The binder covered a largely helical surface of a cyanobacterial DUF4332 domain-containing protein, where leucines and a cysteine lay among glutamines and positively charged side chains. It was a nanobody, and all three of its binding loops (CDR1, CDR2 and CDR3) reached this surface.

Target sequence: MPSNSIQLRNWPIEQLPGISNQQQQQLKALNIFTTLDLLRMTRSQSARLQLAQQLNSHPKHVNKWSALAKLACLPSVGCQYCGLLLHAGISSPQQLALLPVAQLHAQLKRLHVKLMQRPDLSPDTAQVSQWITEAKQLCS

Starting nanobody: QLQLVESGGGLVQAGGSMRLSCAASGTISDALMGWHRQAPGKQRELVAKIFNTLTFYDDSVKGRFTISRDNTKNTVYLQMNSLKVEDTAVYYCAAYVIDGELTRYWGQGTQVTVSS

This is the structural model for those sequences.
Amino acid sequence: MPSNSIQLRNWPIEQLPGISNQQQQQLKALNIFTTLDLLRMTRSQSARLQLAQQLNSHPKHVNKWSALAKLACLPSVGCQYCGLLLHAGISSPQQLALLPVAQLHAQLKRLHVKLMQRPDLSPDTAQVSQWITEAKQLCS
Amino acid sequence: QLQLVESGGGLVQAGGSMRLSCAASGTISDALMGWHRQAPGKQRELVAKIFNTLTFYDDSVKGRFTISRDNTKNTVYLQMNSLKVEDTAVYYCAAYVIDGELTRYWGQGTQVTVSS
Repeated sequence: MPSNSIQLRNWPIEQLPGISNQQQQQLKALNIFTTLDLLRMTRSQSARLQLAQQLNSHPKHVNKWSALAKLACLPSVGCQYCGLLLHAGISSPQQLALLPVAQLHAQLKRLHVKLMQRPDLSPDTAQVSQWITEAKQLCS
Repeated sequence: QLQLVESGGGLVQAGGSMRLSCAASGTISDALMGWHRQAPGKQRELVAKIFNTLTFYDDSVKGRFTISRDNTKNTVYLQMNSLKVEDTAVYYCAAYVIDGELTRYWGQGTQVTVSS
């Protein structure tokens, strides 16, 4: 059997978008240094609520970070694109694996027009195809 | 640890219908679930996947098979219509979880035999 399966990519927590310096320090104090550490600590709804309580933070922030960490695990998505995907309503590689390339590409282009007024900065079809292919391989 | 148990397989004539069930030991509401099959002497192949309301079907079954789920029963279904002899296989339920590592859970399988 070939050994070419996609491996989860691990990132320092400070590379995830939307985590303040104070929140980063609080996570590190709980021994959460990487995106995979964060996923291990957010395995269930109760785990996410417990972490939010330990951080004195609203659970919605932990839910967002967990989704970003899951998306960033895909090498072609990483910390560069996880925020864009989440903003478009995609919260996991499992969800991403089932989306048609053309549909997601069109959705992201509309989002870039609406929020950024920069459709030229929207990822092209080849990039979107790479994300979906990696997600399908991860979930095969 | 999530456990998956398939049922509903058996013998059916070509052109007939059959519904497979996959009961999960825990919640599947946020899980990617799937059906795979393995014919004798062949590699296991994807049949269908479901995440929430999003579905995917292999081209060989599109239009004939329908995957669905009932989250209150933690159960995933595969409705198989217009069955063909080439659909004969052991059908396996799968669940895909990412929680700090990739984990894929399999059921033990249920035999589907389509006679001409």

All structures and outcomes were computed predictions, not measurements. Residues were numbered sequentially along each chain, not by an antibody scheme. Each mutant was compared with its parent, the best design at that point.

## Mutant 1: L102V

L102V shortened a CDR3 leucine that rested against the target's Leu138. Basically, it pushed predicted binding downward. No reliable pose emerged; valine may have lacked the reach needed in this parent.

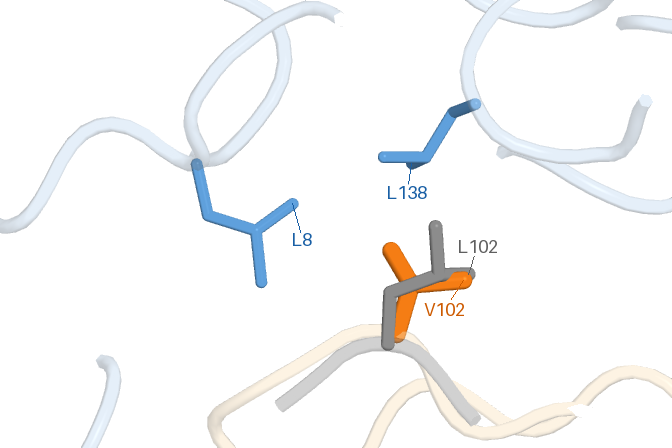
L102V is shown near Leu8 and Leu138, with the old side chain gray, the new one orange and target residues blue. Dashes in these pictures mark polar contacts in a single prediction; the text counts only contacts that most of the models share.

## Mutant 2: Y96E and E101A

In CDR3, Y96E replaced a tyrosine lying against the target's Cys139, and E101A trimmed a glutamate that grazed its Leu8. The mutant's predicted affinity decreased sharply. It could not be placed reliably. A charge beside Cys139 was plausibly costly, but neither mutation was tested alone.

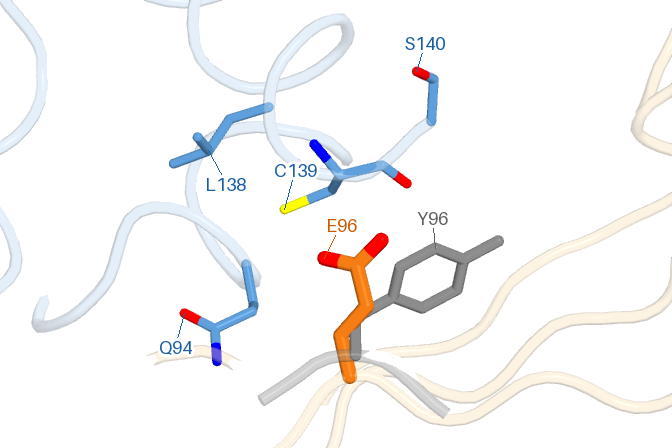
Y96E is overlaid on the parent's pose beside target Gln94, Leu138, Cys139 and Ser140.

## Mutant 3: F51T

F51T removed a CDR2 ring that lay across the target's Gln94 and Gln95. It probably impaired binding severely, according to the prediction. No dependable pose was found, and threonine was presumably too small to cover both glutamines.

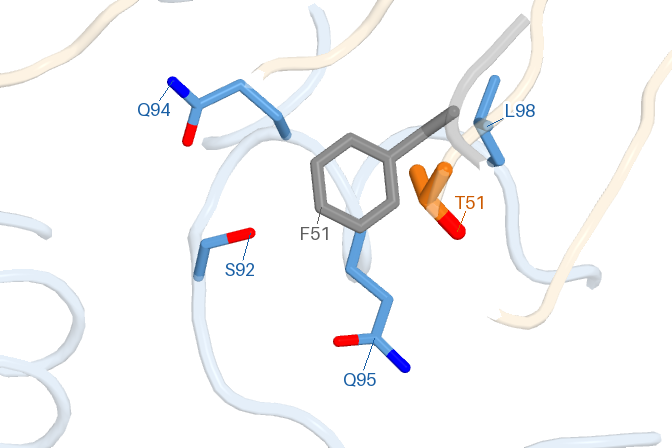
F51T is shown with target Ser92, Gln94, Gln95 and Leu98.

## Mutant 4: D99E

D99E lengthened a CDR3 aspartate that formed a salt bridge with the target's Arg43. The mutation made the nanobody a worse predicted binder. Its placement was uncertain, but with the charge preserved, side-chain length seemed to matter.

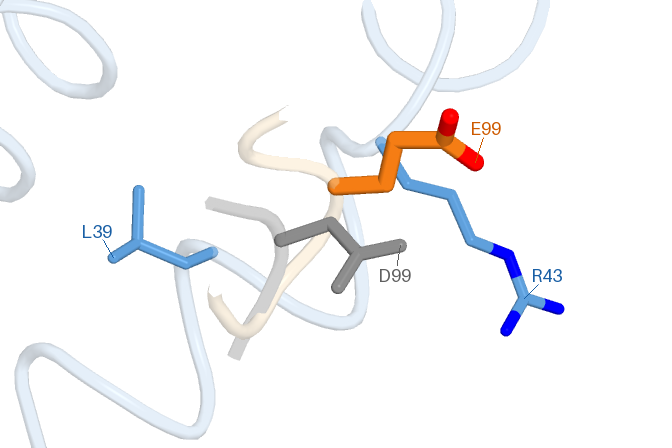
D99E is shown with target Leu39 and Arg43.

## Mutant 5: L32T

L32T replaced a CDR1 leucine nestled among the target's Gln94, Leu98 and Cys139. With this mutation, engagement was expected to be greatly impaired. No convincing pose resulted; a shorter, polar side chain probably suited this partly greasy patch poorly.

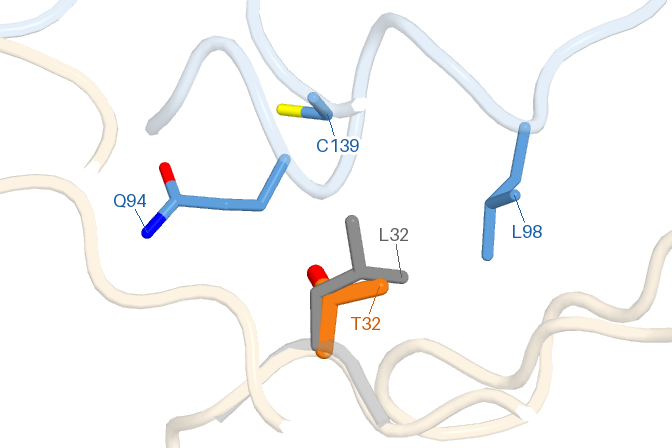
L32T is overlaid on the parent's pose beside target Gln94, Leu98 and Cys139.

## Mutant 6: F51Y

F51Y added a hydroxyl to the ring covering the target's Gln94 and Gln95. Basically, it moved predicted binding nowhere, and the parent was kept. Tyrosine retained both contacts and hydrogen-bonded to the target's Ser92. Taken with F51T, this suggested that the ring mattered more than an extra polar bond.

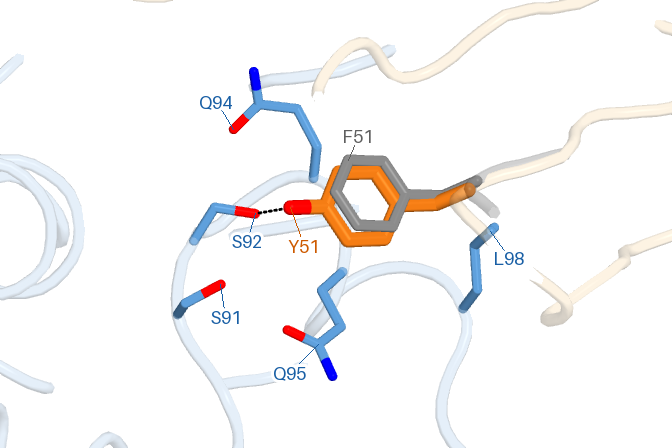
F51Y is shown with target Ser92, Gln94 and Gln95.

## Mutant 7: L32V

L32V shortened the leucine touching the target's Gln94, Leu98 and Cys139 without adding polarity. The mutant's computed affinity decreased steeply. Its pose was unresolved. Since valine and threonine are both short and branch near the backbone, this position apparently needed leucine's shape, beyond hydrophobicity alone.

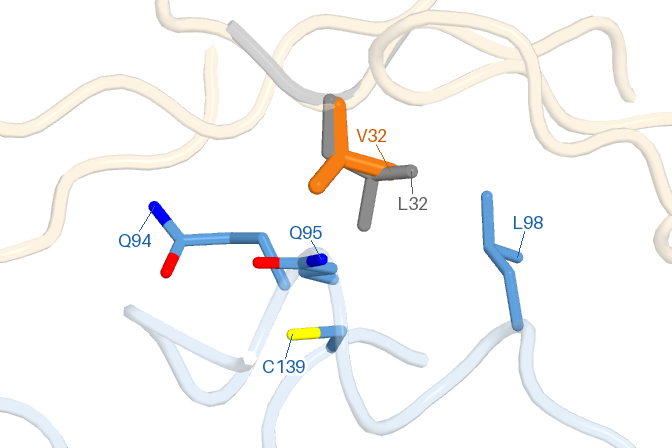
L32V is overlaid on the parent's pose beside target Gln94, Gln95, Leu98 and Cys139.

## Mutant 8: F56E

F56E put an acid in place of a CDR2 phenylalanine that brushed the target's Leu98. It probably improved binding greatly, as modelled, and this mutant became the parent. Glu56 lay against Leu98 and formed a salt bridge with the target's Lys136. Glutamate likely suited both neighbors, offering a carbon stem to one and a negative tip to the other.

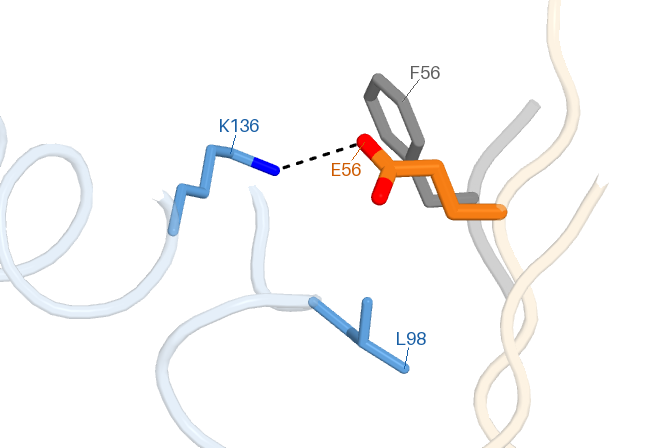
F56E is shown with target Leu98 and Lys136.

## Mutant 9: L102V

L102V was repeated in the parent carrying Glu56, where Leu102 touched the target's Leu8 and Leu138. The nanobody was predicted to bind about as before, so the parent stayed. Valine kept both contacts. Its earlier cost evidently depended on the rest of the interface, which Glu56 may have steadied.

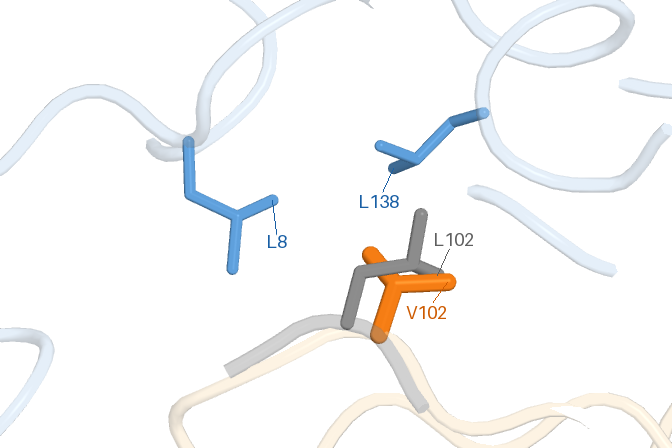
L102V is shown with target Leu8 and Leu138.

## Mutant 10: V97F

V97F enlarged a CDR3 valine that only skimmed the target's Gln94. With this mutation, engagement was expected to be enhanced, and it was carried forward. Phe97 itself still hardly met Gln94, but the binder's Asp30 gained a backbone hydrogen bond to that residue, and its Leu54 reached the target's Gln95. The ring may have acted indirectly by positioning the loops.

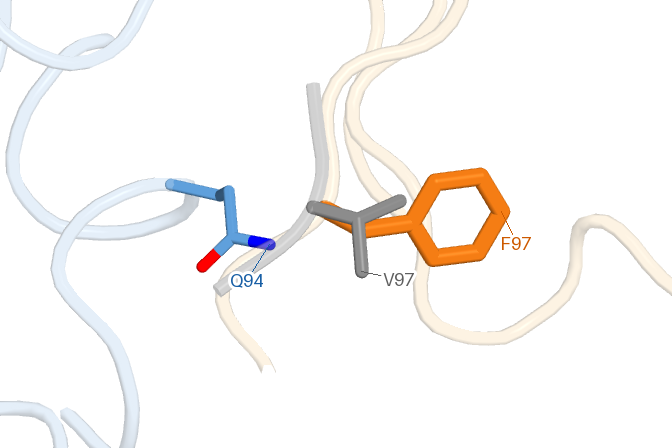
V97F is shown with target Gln94.

## Mutant 11: F97T

F97T exchanged that ring, in marginal contact with the target's Gln94, for a small polar side chain. Basically, it pushed predicted binding far downward. Thr97 touched Gln94 just as lightly, and the binder's Arg104 settled against the target's Ser140, but the recently gained Asp30 and Leu54 contacts vanished. This reversal supported an indirect role for Phe97.

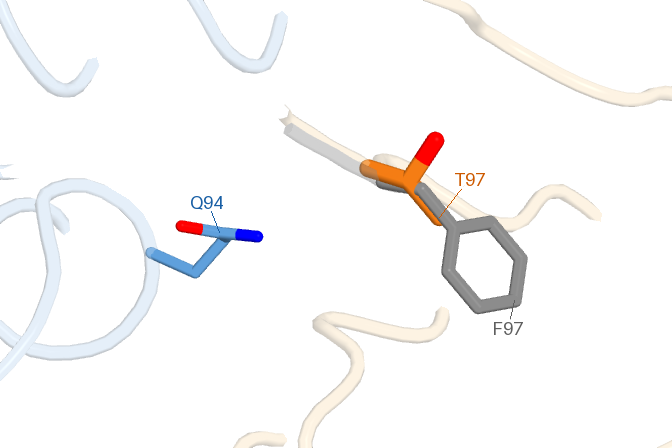
F97T is shown with target Gln94.

## Mutant 12: D99Y and G100Y

D99Y and G100Y put two tyrosines into CDR3. Asp99 had leaned on the target's Arg43 and made a backbone hydrogen bond to it, while Gly100 grazed the target's Leu8, Leu36, Leu39 and Arg40. The mutant's modelled affinity decreased. Tyr99 still touched Arg43 but lost the bond, and Tyr100 rested on Arg40. Either that loss or the added bulk could have been responsible.

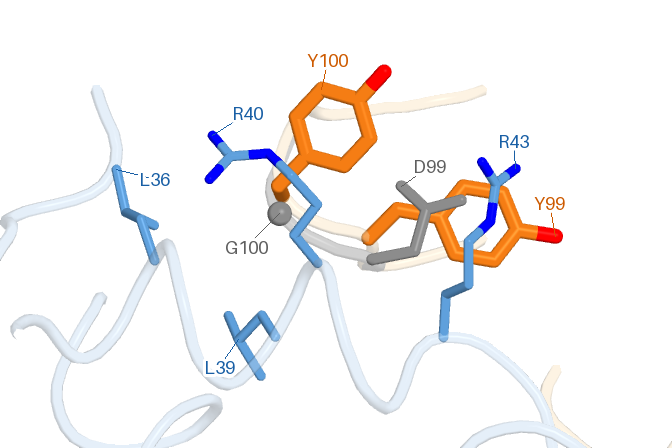
D99Y and G100Y are shown with target Leu36, Leu39, Arg40 and Arg43.

## Mutant 13: Y96L and L102V

Y96L replaced the tyrosine lying against the target's Cys139 and Ser140, while L102V shortened the leucine against its Leu8 and Leu138. By prediction, the pair probably improved binding greatly, and both entered the parent.

Leu96 kept the Cys139 contact, and Val102 kept both partners. The target's Leu138 gained packing from the binder's Ile98, and its backbone gained a hydrogen bond from Arg104. Meanwhile, the binder's Leu32 left the target's Leu98, and its Lys49 lost a hydrogen bond to the Cys139 backbone. Smaller side chains perhaps let CDR3 settle around Leu138. L102V alone had not helped earlier parents, but Y96L was never isolated, so the credit belonged to the pair.

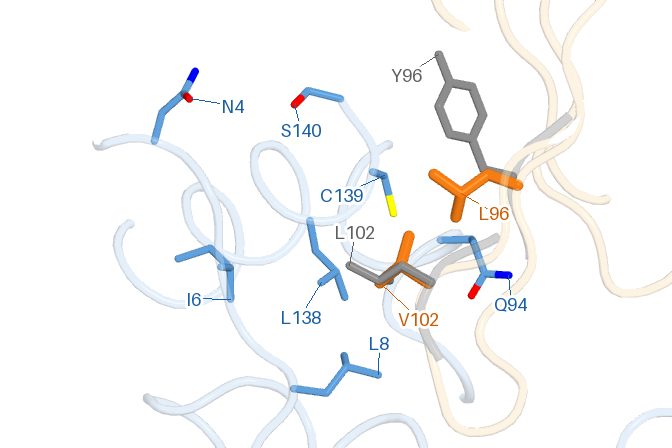
Y96L and L102V are shown with target Leu8, Gln94, Leu138, Cys139 and Ser140.

## Mutant 14: D30E and G100S

D30E lengthened a CDR1 aspartate that had a salt bridge to the target's Arg48 and a backbone hydrogen bond to its Gln94. G100S replaced the glycine skimming the target's Leu8, Leu36, Leu39 and Arg40. With both mutations, engagement was expected to be roughly preserved, and neither was kept.

Glu30 added a salt bridge to the target's Lys70, and Ser100 pressed against Leu39 and Arg40, but the binder's Asp99 lost its backbone bond to Arg43. Gains and losses may have cancelled.

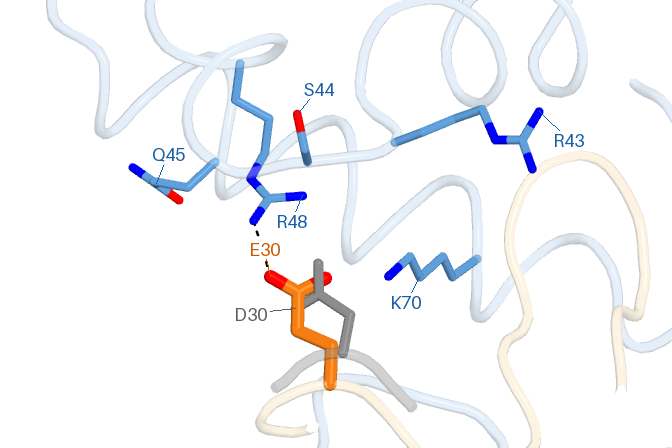
D30E is shown with target Arg43, Arg48 and Lys70.

## Mutant 15: K49F

K49F put an aromatic ring in place of a CDR2 lysine lying along the target's Leu98. It made the nanobody a far worse predicted binder. The pose changed, with Phe49 against the target's Met116 and Leu121. The original site perhaps could not accommodate a rigid, uncharged ring there.

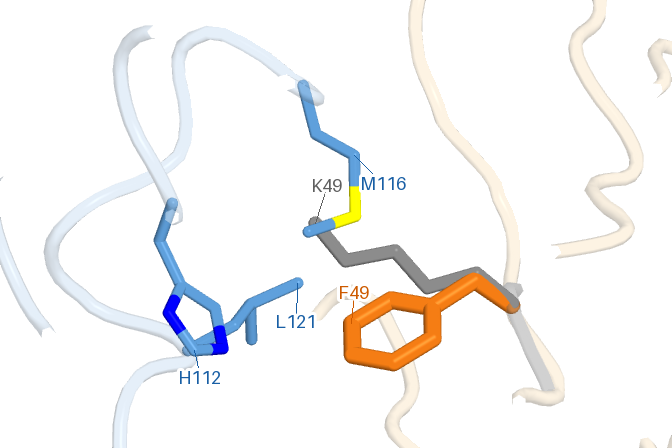
K49F is shown near target His112, Met116 and Leu121, with the parent overlaid on the mutant's pose.

## Mutant 16: L32I and F51Y

L32I reshaped the leucine touching the target's Gln94 and Cys139, and F51Y modified the ring over its Gln94 and Gln95. Basically, the pair pushed predicted binding downward.

Ile32 added a contact with the target's Leu98, and Tyr51 hydrogen-bonded to its Ser92. The binder's Asp99 and Glu101 gained salt bridges to Arg43 and Arg40, respectively, but its Asp30 lost the Arg48 bridge and its Val102 lost both packing partners. F51Y had been neutral earlier, so isoleucine's branching was the likelier cause, though it was not tested alone.

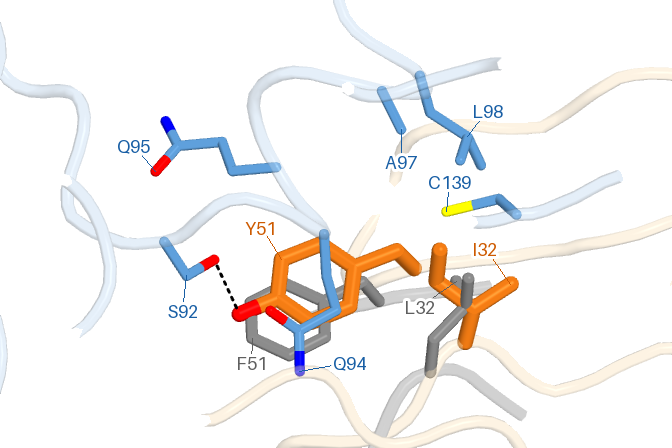
L32I and F51Y are shown with target Ser92, Gln94, Gln95, Leu98 and Cys139.

## The design and its target

The best design was mutant 13, which carried F56E, Y96L, V97F and L102V and was predicted to bind far better than the start.

Final sequence: QLQLVESGGGLVQAGGSMRLSCAASGTISDALMGWHRQAPGKQRELVAKIFNTLTEYDDSVKGRFTISRDNTKNTVYLQMNSLKVEDTAVYYCAALFIDGEVTRYWGQGTQVTVSS

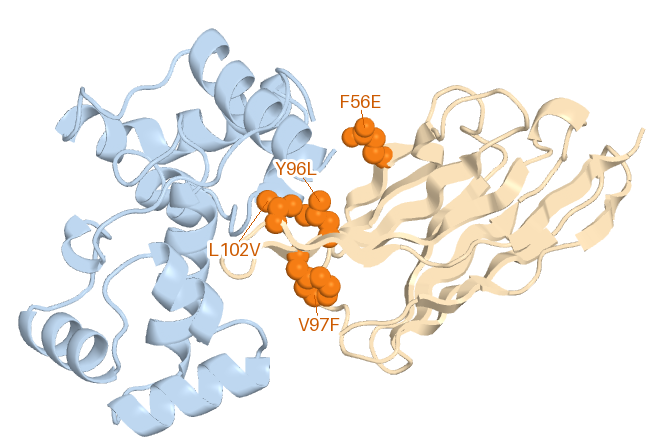
The final complex is shown with the target pale blue, the binder pale orange and side chains differing from the start as orange spheres.

The predictions favored a closely fitted, mostly nonpolar center. On the binder, that meant leucine at 32 against the target's Gln94 and Cys139, an aromatic ring at 51 over its glutamines, and support from Leu54 and Ile98. In CDR3, they favored Leu96 paired with Val102, and a bulky Phe97 despite its slight direct contact.

Around that center, the preferred design set Glu56, Asp30 and Asp99 against the target's positive Lys136, Arg48 and Arg43, respectively, while the binder's Arg104 hydrogen-bonded to the target's backbone. The predictions disfavored short, branched residues at 32, threonine at 51 or 97, phenylalanine at 49, glutamate at 99, paired tyrosines at 99 and 100, and Y96E combined with E101A.